Minibinder design against a DUF4393 domain-containing protein

The target is a DUF4393 domain-containing protein, and the sequence used here may be a single domain of it.

Target sequence: MTDGPEPFGKETAKAAQEIAKTTDNAIDAARDLASFFNRVLGNPIVDAVGITIGDPLRFVRTLSLDWYSRRVDEILAKRDAKKLKGAPPRIALDILEAAQDETRDELRELWAQLLANAMDEATQSKVRIEFVTVLKQLNPLDALVLQRLTGVGNFINPHQPALAQHLDTNDTATSILYLLDLKCVEQAPNGTYAYKTSPRGIALLKALSS

The starting design is a 71-residue minibinder: MTRLEQYREELRAAFRDNPENAEILARMFRLTIKAGRWALALNPTPGLRAVVDVLQEVLDEGVAADRARRA

Computed backbone of the complex, before any changes:
Amino acid sequence: MTDGPEPFGKETAKAAQEIAKTTDNAIDAARDLASFFNRVLGNPIVDAVGITIGDPLRFVRTLSLDWYSRRVDEILAKRDAKKLKGAPPRIALDILEAAQDETRDELRELWAQLLANAMDEATQSKVRIEFVTVLKQLNPLDALVLQRLTGVGNFINPHQPALAQHLDTNDTATSILYLLDLKCVEQAPNGTYAYKTSPRGIALLKALSS
Amino acid sequence: MTRLEQYREELRAAFRDNPENAEILARMFRLTIKAGRWALALNPTPGLRAVVDVLQEVLDEGVAADRARRA
Repeated sequence: MTDGPEPFGKETAKAAQEIAKTTDNAIDAARDLASFFNRVLGNPIVDAVGITIGDPLRFVRTLSLDWYSRRVDEILAKRDAKKLKGAPPRIALDILEAAQDETRDELRELWAQLLANAMDEATQSKVRIEFVTVLKQLNPLDALVLQRLTGVGNFINPHQPALAQHLDTNDTATSILYLLDLKCVEQAPNGTYAYKTSPRGIALLKALSS
Repeated sequence: MTRLEQYREELRAAFRDNPENAEILARMFRLTIKAGRWALALNPTPGLRAVVDVLQEVLDEGVAADRARRA
């Protein structure tokens, strides 16, 4: 068992070896991925390529998507969602394409929440296509700073402990300025060195949470 | 008929039978091909190469057919 945040170490390598052994294994793996896409979309649009009978999810394990499949299932189970509706295809594919390349655990959790909200009829309206673009541009510190700033609920200087505690103060200030450029944060009137989460940043955080 | 040949025809049927979803199918194919190429980089076998090549072939055909319909 590997230490740290790499969920695809030994299992991913083993899956890659297995799918590479034969043409049939590679086909079965590709069909498993198609079945995953069909579940996310809530529409059997790819059923025409065939339903796999083989070992499930081997191909998904070689992508970063296996973790998302399991995590989304956990999230939706906890909220006791009674009416799952597939995510709108363009939003779902935007999320999957971006999440496939994400390796940082803090951000992978946010991608999983976004996908789960998009699949749930009760929360689907919170998910906007522009949020995919914003989340792609964040690092883990940016996400943390946005969350803390929103928790304060008012304008605050970036160096204050309520925001910067246990963080490098210069990195925190840099994250604030970046979030300002992304319109997730707004500056106090008259150029005062204080910031709070904007309406866009609040909406983004709501789409990234249960 | 080989399983690979059957698979090629199933993939062609997906594009042929769902012309209104060609963009969505193409994006799904690209995700699948990316996964296959990553796996191929780790374990470059003829069988895996053949499947990735079929996926790419059908994707290119499907995109070209969709472009022609929209022209």

The site is mostly helical. It includes a hydrophobic patch (Leu33, Phe37, Ile45, Val46, Leu93), an acidic stretch (Asp94, Glu97, Asp101) and a helix face running from Ile19 to Arg31. The binder's second helix lies along the first two, while its first and third helices meet the last. The structures are computed, and every effect on binding comes from calculation rather than experiment.

1. R27H edits the binder's Arg27, in the second helix, which rests against the target's Leu93 and forms salt bridges with its Asp94 and Glu97. Given this edit, the model expects greatly diminished binding, and the starting design stays. The variant cannot be placed reliably on the target. Histidine is shorter and mostly uncharged, so it probably cannot engage both carboxylates.

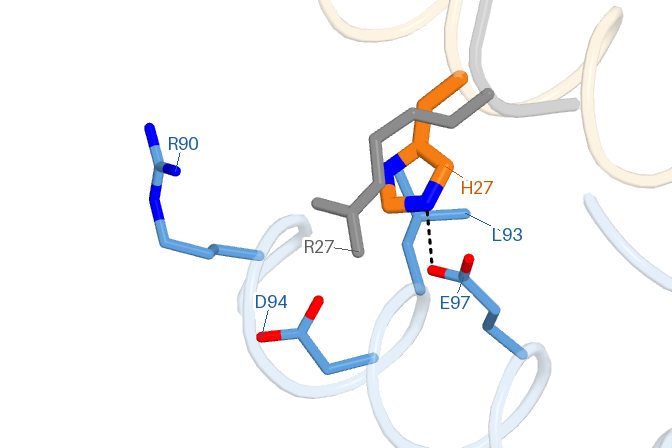
R27H with the target's Arg90, Leu93, Asp94 and Glu97, showing the old side chain in gray, the new one in orange and target residues in blue. In every panel, a dashed line is a polar contact in that particular model; the description keeps to bonds found in a majority of the models.

2. L31A edits the binder's Leu31, one turn further along, which contacts the target's Phe37 and Glu97. Computed against the best design so far, the outcome is negative for binding, and the edit is dropped. No dependable binding mode emerges. Alanine likely leaves a gap where leucine covers the aromatic ring.

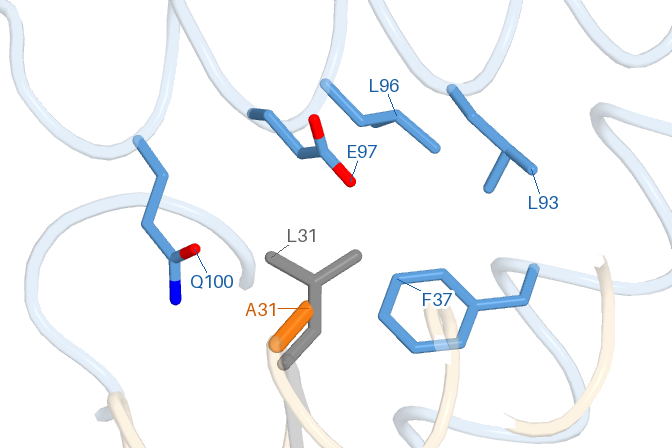
L31A with the target's Phe37, Leu93, Leu96, Glu97 and Gln100.

3. K34L edits the binder's Lys34, which lies against the target's Gln100 and pairs with its Asp101. The predicted result for binding is a loss relative to the best design so far, so lysine stays. The modeled placement becomes uncertain. Leucine cannot form the salt bridge, and a nonpolar group is probably a poor neighbor for these polar residues.

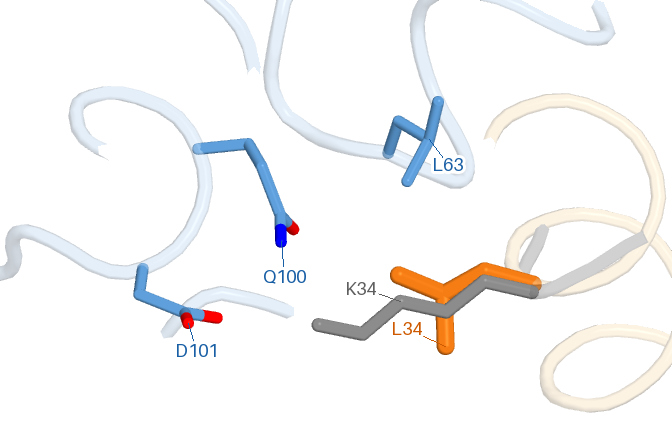
K34L with the target's Leu63, Gln100 and Asp101.

4. L4K edits the binder's Leu4, near the start of the first helix, which touches the target's Thr23. As modeled, it appears to leave binding about the same, and it is not kept. The lysine only grazes the target's Ile27, and the binder shifts. Its Leu31 gains a backbone hydrogen bond to the target's Gln100, while a salt bridge to the target's Asp24 and contacts with its Phe59 disappear. These changes may offset one another.

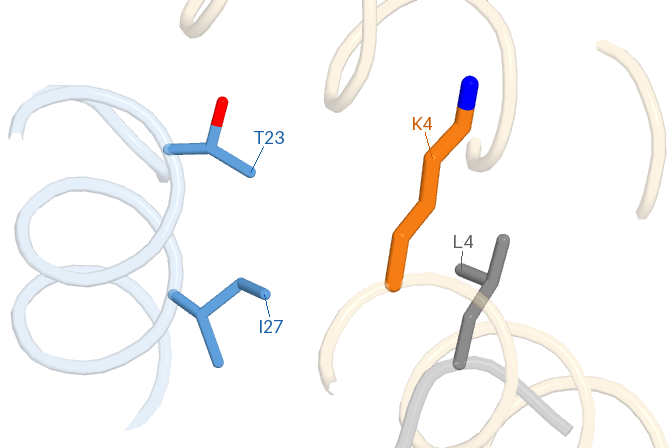
L4K with the target's Thr23 and Ile27.

5. I24N edits the binder's Ile24, early in the second helix, which nestles among the target's Ile45, Pro89 and Leu93. The model expects diminished binding, and the edit is discarded. It finds no trustworthy arrangement of the complex. An amide among three nonpolar side chains would likely give up water without finding hydrogen-bond partners.

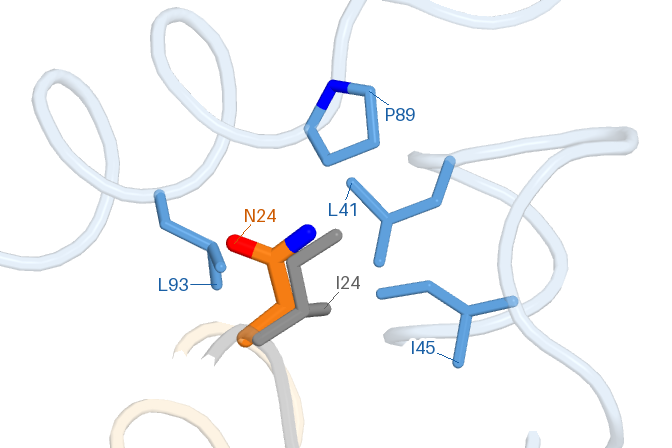
I24N with the target's Leu41, Ile45, Pro89 and Leu93.

6. L48A edits the binder's Leu48, in the third helix, which contacts the target's Ala20. The computed outcome is positive for binding, and this variant becomes the best design so far. The alanine only brushes the target's Thr22 and Ala26, but contacts change elsewhere. The binder's Ala14 meets the target's Ala48, and the binder's Leu31 gains a contact and a backbone hydrogen bond with the target's Gln100. Contacts with the target's Phe59 and Gln17 are lost. The smaller side chain may let the binder settle more favorably.

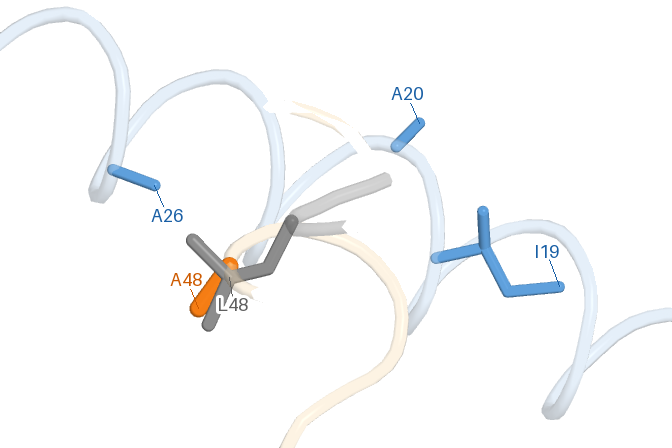
L48A with the target's Ile19, Ala20 and Ala26.

7. L42I edits the binder's Leu42, late in the second helix, which has no consistent target contact in the best design so far. The predicted result is parity in binding, and leucine stays. Isoleucine makes no lasting contact either, which probably explains why the swap matters little.

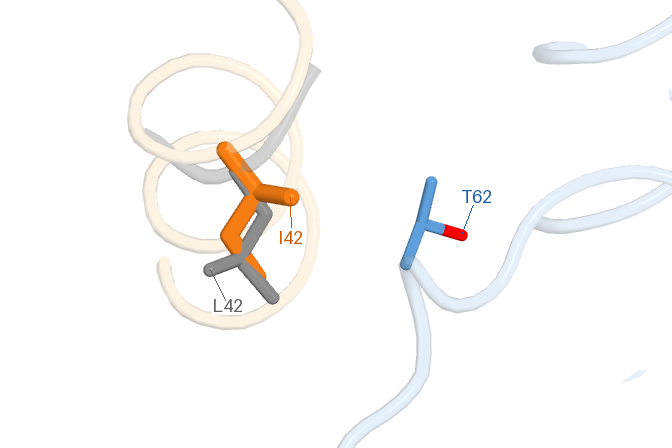
L42I with the target's Thr62.

8. A35R edits the binder's Ala35, in the second helix, which lightly touches the target's Leu33 and Gln100. As modeled, it appears to impair binding severely, and it is dropped. The arginine reaches the target's Leu63, Leu65 and Gln100, hydrogen bonding to the last. However, the binder's Ile24 loses the target's Leu93, and the binder's Leu31 loses its backbone bond to the target's Gln100. The long, positive side chain may make its own contacts at the cost of unseating the helix.

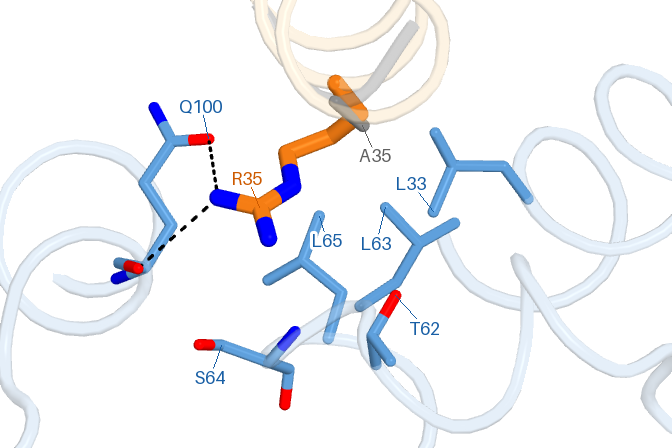
A35R with the target's Leu33, Leu63, Leu65 and Gln100.

9. W38R edits the binder's Trp38, one turn beyond, which makes only glancing contact with the target's Ser64, Gln100 and Asp101. The model expects improved binding, and L48A+W38R becomes the best design so far. The arginine lies against the target's Gln100, hydrogen bonds to that residue's backbone and forms a salt bridge with the target's Asp101. The binder's Ala14 loses its contact with the target's Ala48. A positive hydrogen-bond donor likely suits this acidic spot better than a loosely held aromatic ring.

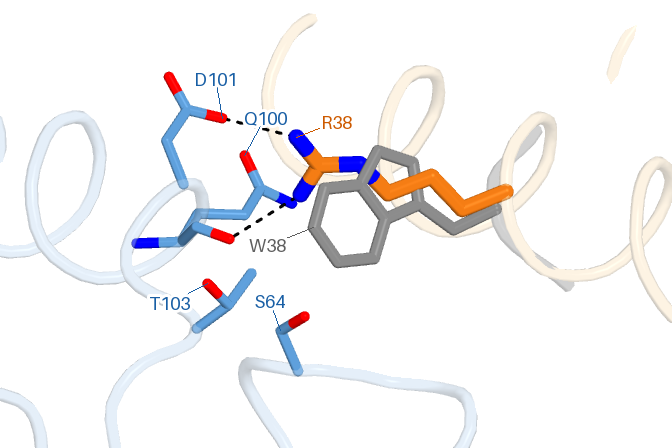
W38R with the target's Ser64, Gln100, Asp101 and Thr103.

10. N43E edits the binder's Asn43, in the loop after the second helix, which by now has no persistent target contact. Computed against the best design so far, the outcome is flat for binding, and the edit is not kept. Glutamate finds no partner either. The binder's Glu23 loses its salt bridge to the target's Arg90, which suggests that this pair contributes little.

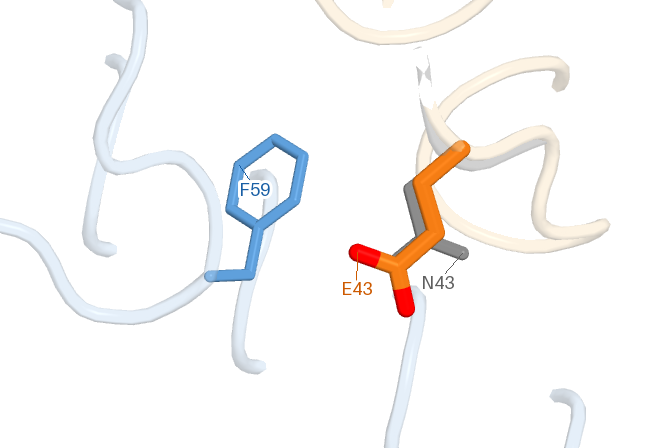
N43E with the target's Phe59.

11. R27K edits the binder's Arg27, which still contacts the target's Leu93, bridges its Asp94 and Glu97, and sits near the like charge of its Arg90. The predicted result is a large loss of binding, so arginine stays. As with histidine, the complex cannot be modeled with confidence. Charge alone seems insufficient here, and arginine's reach and broad guanidinium group are probably needed to hold both carboxylates.

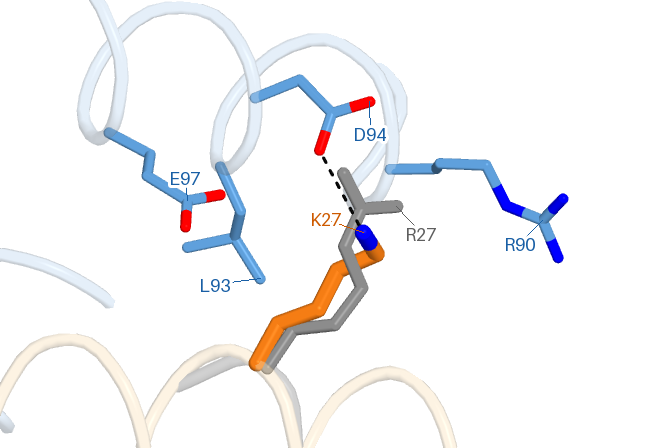
R27K with the target's Arg90, Leu93, Asp94 and Glu97.

12. A35E edits the binder's Ala35, now in slight contact with the target's Leu33, Leu63 and Gln100. As modeled, it appears to enhance binding, and it joins L48A+W38R in the best design so far. The glutamate fits against the target's Leu33, Leu63 and Leu65, and hydrogen bonds to the Leu65 backbone and to Gln100. The binder's Glu23 loses its pairing with the target's Arg90. Arginine reaches some of the same residues, so filling the space is not enough. Glutamate likely fits because it is shorter and can accept a hydrogen bond from the backbone.

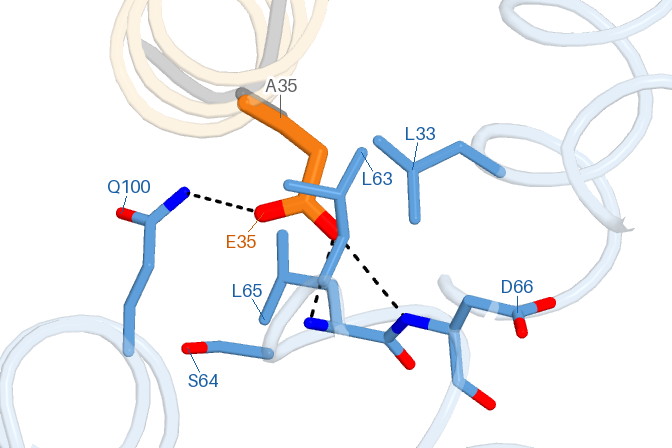
A35E with the target's Leu33, Leu63, Leu65 and Gln100.

13. A14P edits the binder's Ala14, in the first helix, which touches the target's Ala48 in the best design so far. The model expects essentially unaltered binding, and alanine stays. Proline contacts the target's Val49 instead. The binder's Glu35 also meets the target's Ser64, while the binder's Arg3 loses some contact with the target's Asp24. Trading one small nonpolar contact for another probably changes little.

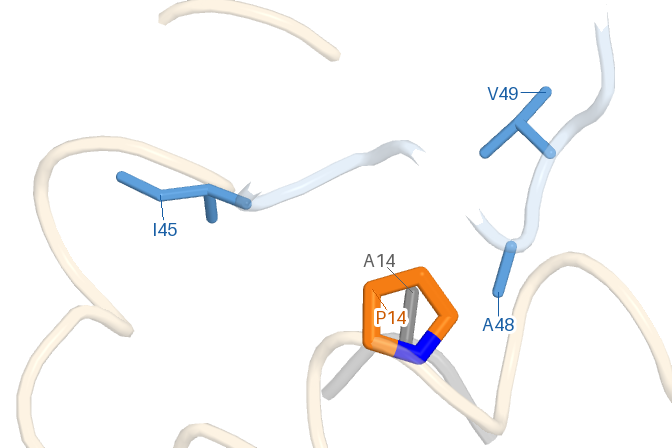
A14P with the target's Ile45, Ala48 and Val49.

14. T32V edits the binder's Thr32, midway along the second helix, which sits against the target's Ala30 and Leu33. The computed outcome is flat for binding, and the edit is not carried forward. Valine contacts the target's Phe37 instead, and a few contacts are gained and lost elsewhere. The two side chains are similar in shape, so size may matter more here than the hydroxyl group.

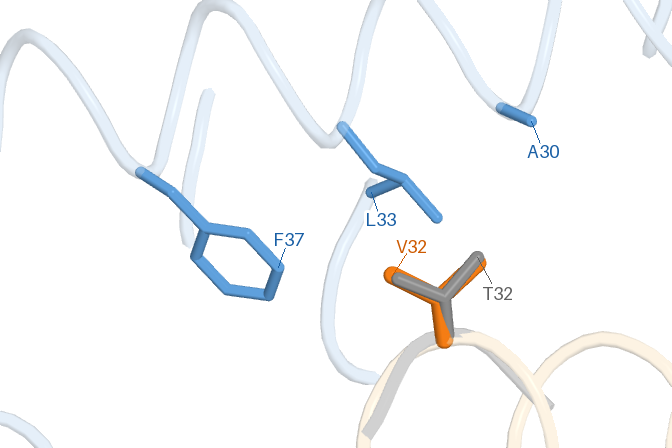
T32V with the target's Ala30, Leu33 and Phe37.

15. E10P edits the binder's Glu10, in the first helix, which forms a salt bridge with the target's Arg31. Predicted binding is on a par with the best design so far, and glutamate stays. Proline has no regular target contact, and a few packing contacts fade elsewhere, while the binder's Glu23 regains the target's Arg90. The lost salt bridge may be worth little, or the regained one may compensate.

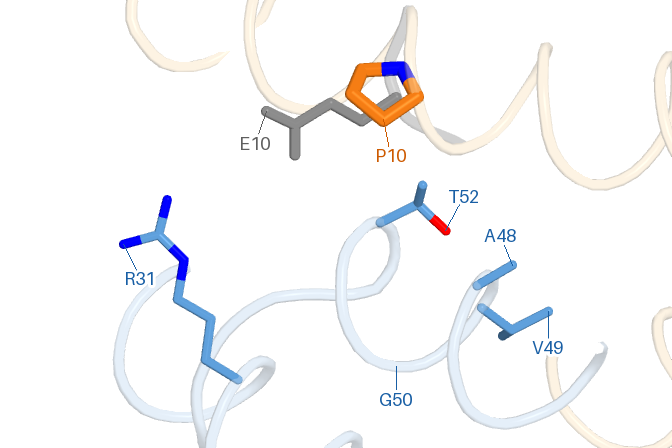
E10P with the target's Arg31, Ala48, Val49, Gly50 and Thr52.

16. R3M edits the binder's Arg3, which lies against the target's Asp24 and Ile27, forms salt bridges with its Asp24 and Asp28, and is close to its Arg31. As modeled, it appears to leave binding unaffected, and it is not kept. Methionine retains only the contact with the target's Ile27. Losing the salt bridges may be balanced by relief from repulsion with the target's Arg31.

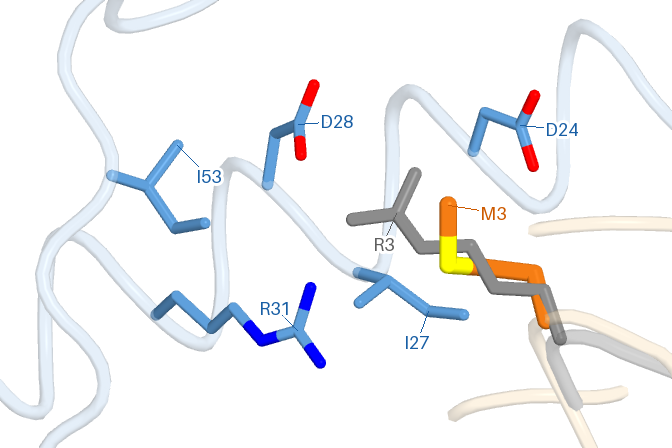
R3M with the target's Asp24, Ile27, Asp28 and Arg31.

17. L4P edits the binder's Leu4, still in contact with the target's Thr23. The model expects about the same binding, and leucine stays. Proline keeps that contact, though the binder's Arg3 loses some contact with the target's Asp24, and the binder's Val51 lets go of the target's Thr23. Proline is often tolerated in a helix's first turn, and together with the lysine variant this suggests an undemanding position.

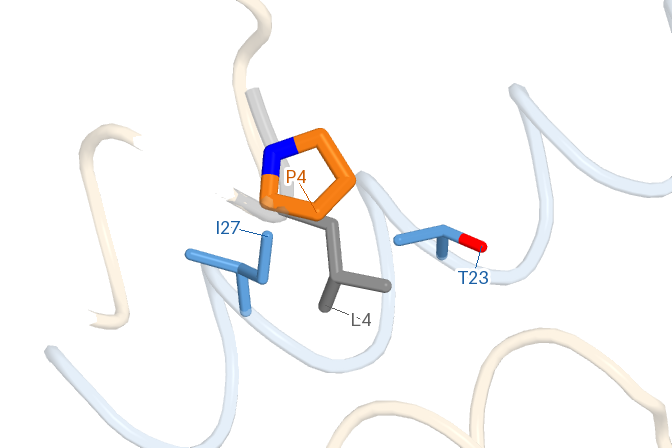
L4P with the target's Thr23 and Ile27.

18. R3F edits the binder's Arg3, with its salt bridges to the target's Asp24 and Asp28 and its contact with the target's Ile27. Computed against the best design so far, the outcome is negative for binding, and the edit is dropped. Phenylalanine meets the target's Pro56, and the binder shifts. The first helix gains contacts with the target's Thr52 and Pro56, but its Leu4, Tyr7 and Glu10 lose the target's Thr23, Ile27 and Arg31, respectively. Since methionine is tolerated, the likely cause is the rigid ring displacing the helix, more than the missing charge.

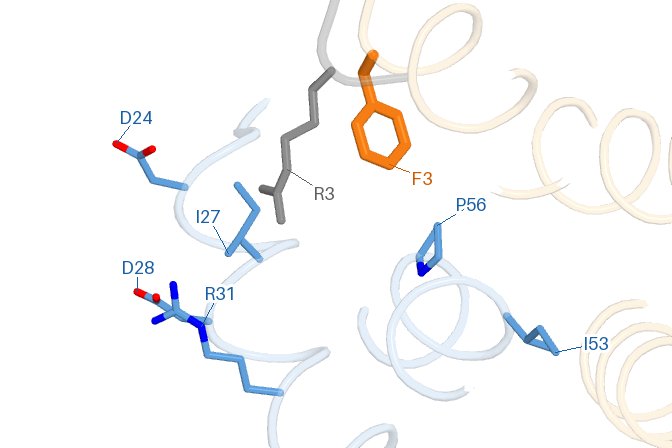
R3F with the target's Asp24, Ile27, Asp28, Arg31 and Pro56.

The best design overall is A35E+W38R+L48A. It is predicted to bind far better than the starting design, with a confidently modeled interface.

Final sequence: MTRLEQYREELRAAFRDNPENAEILARMFRLTIKEGRRALALNPTPGARAVVDVLQEVLDEGVAADRARRA

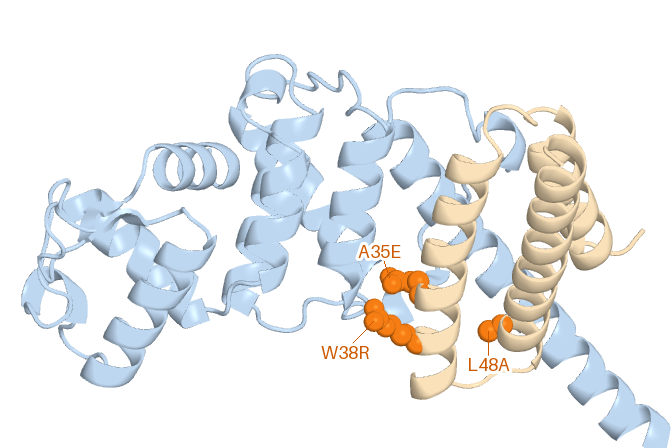
The whole final complex, with the target in pale blue, the binder in pale orange and the side chains that differ from the start as orange spheres.

The predictions favor an interface carried by the binder's second helix. At binder positions 24 and 31, they favor substantial hydrophobic side chains: isoleucine against the target's Ile45, Pro89 and Leu93, and leucine against its Phe37 and Leu96. The target's acidic stretch calls for positive partners, with arginine at binder position 27 for Asp94 and Glu97, and lysine at 34 and arginine at 38 for Asp101. Glutamate is favored at binder position 35, where it bonds to the target's Leu65 backbone and Gln100, and a small side chain is favored at binder position 48.

Binder positions 4, 10, 14, 32, 42 and 43 tolerate the edits tried with no predicted gain, as does position 3 with methionine. The predictions argue against replacing the binder's Arg27, even with lysine, and against a polar residue at 24, a small one at 31, a nonpolar one at 34, arginine at 35 or phenylalanine at 3.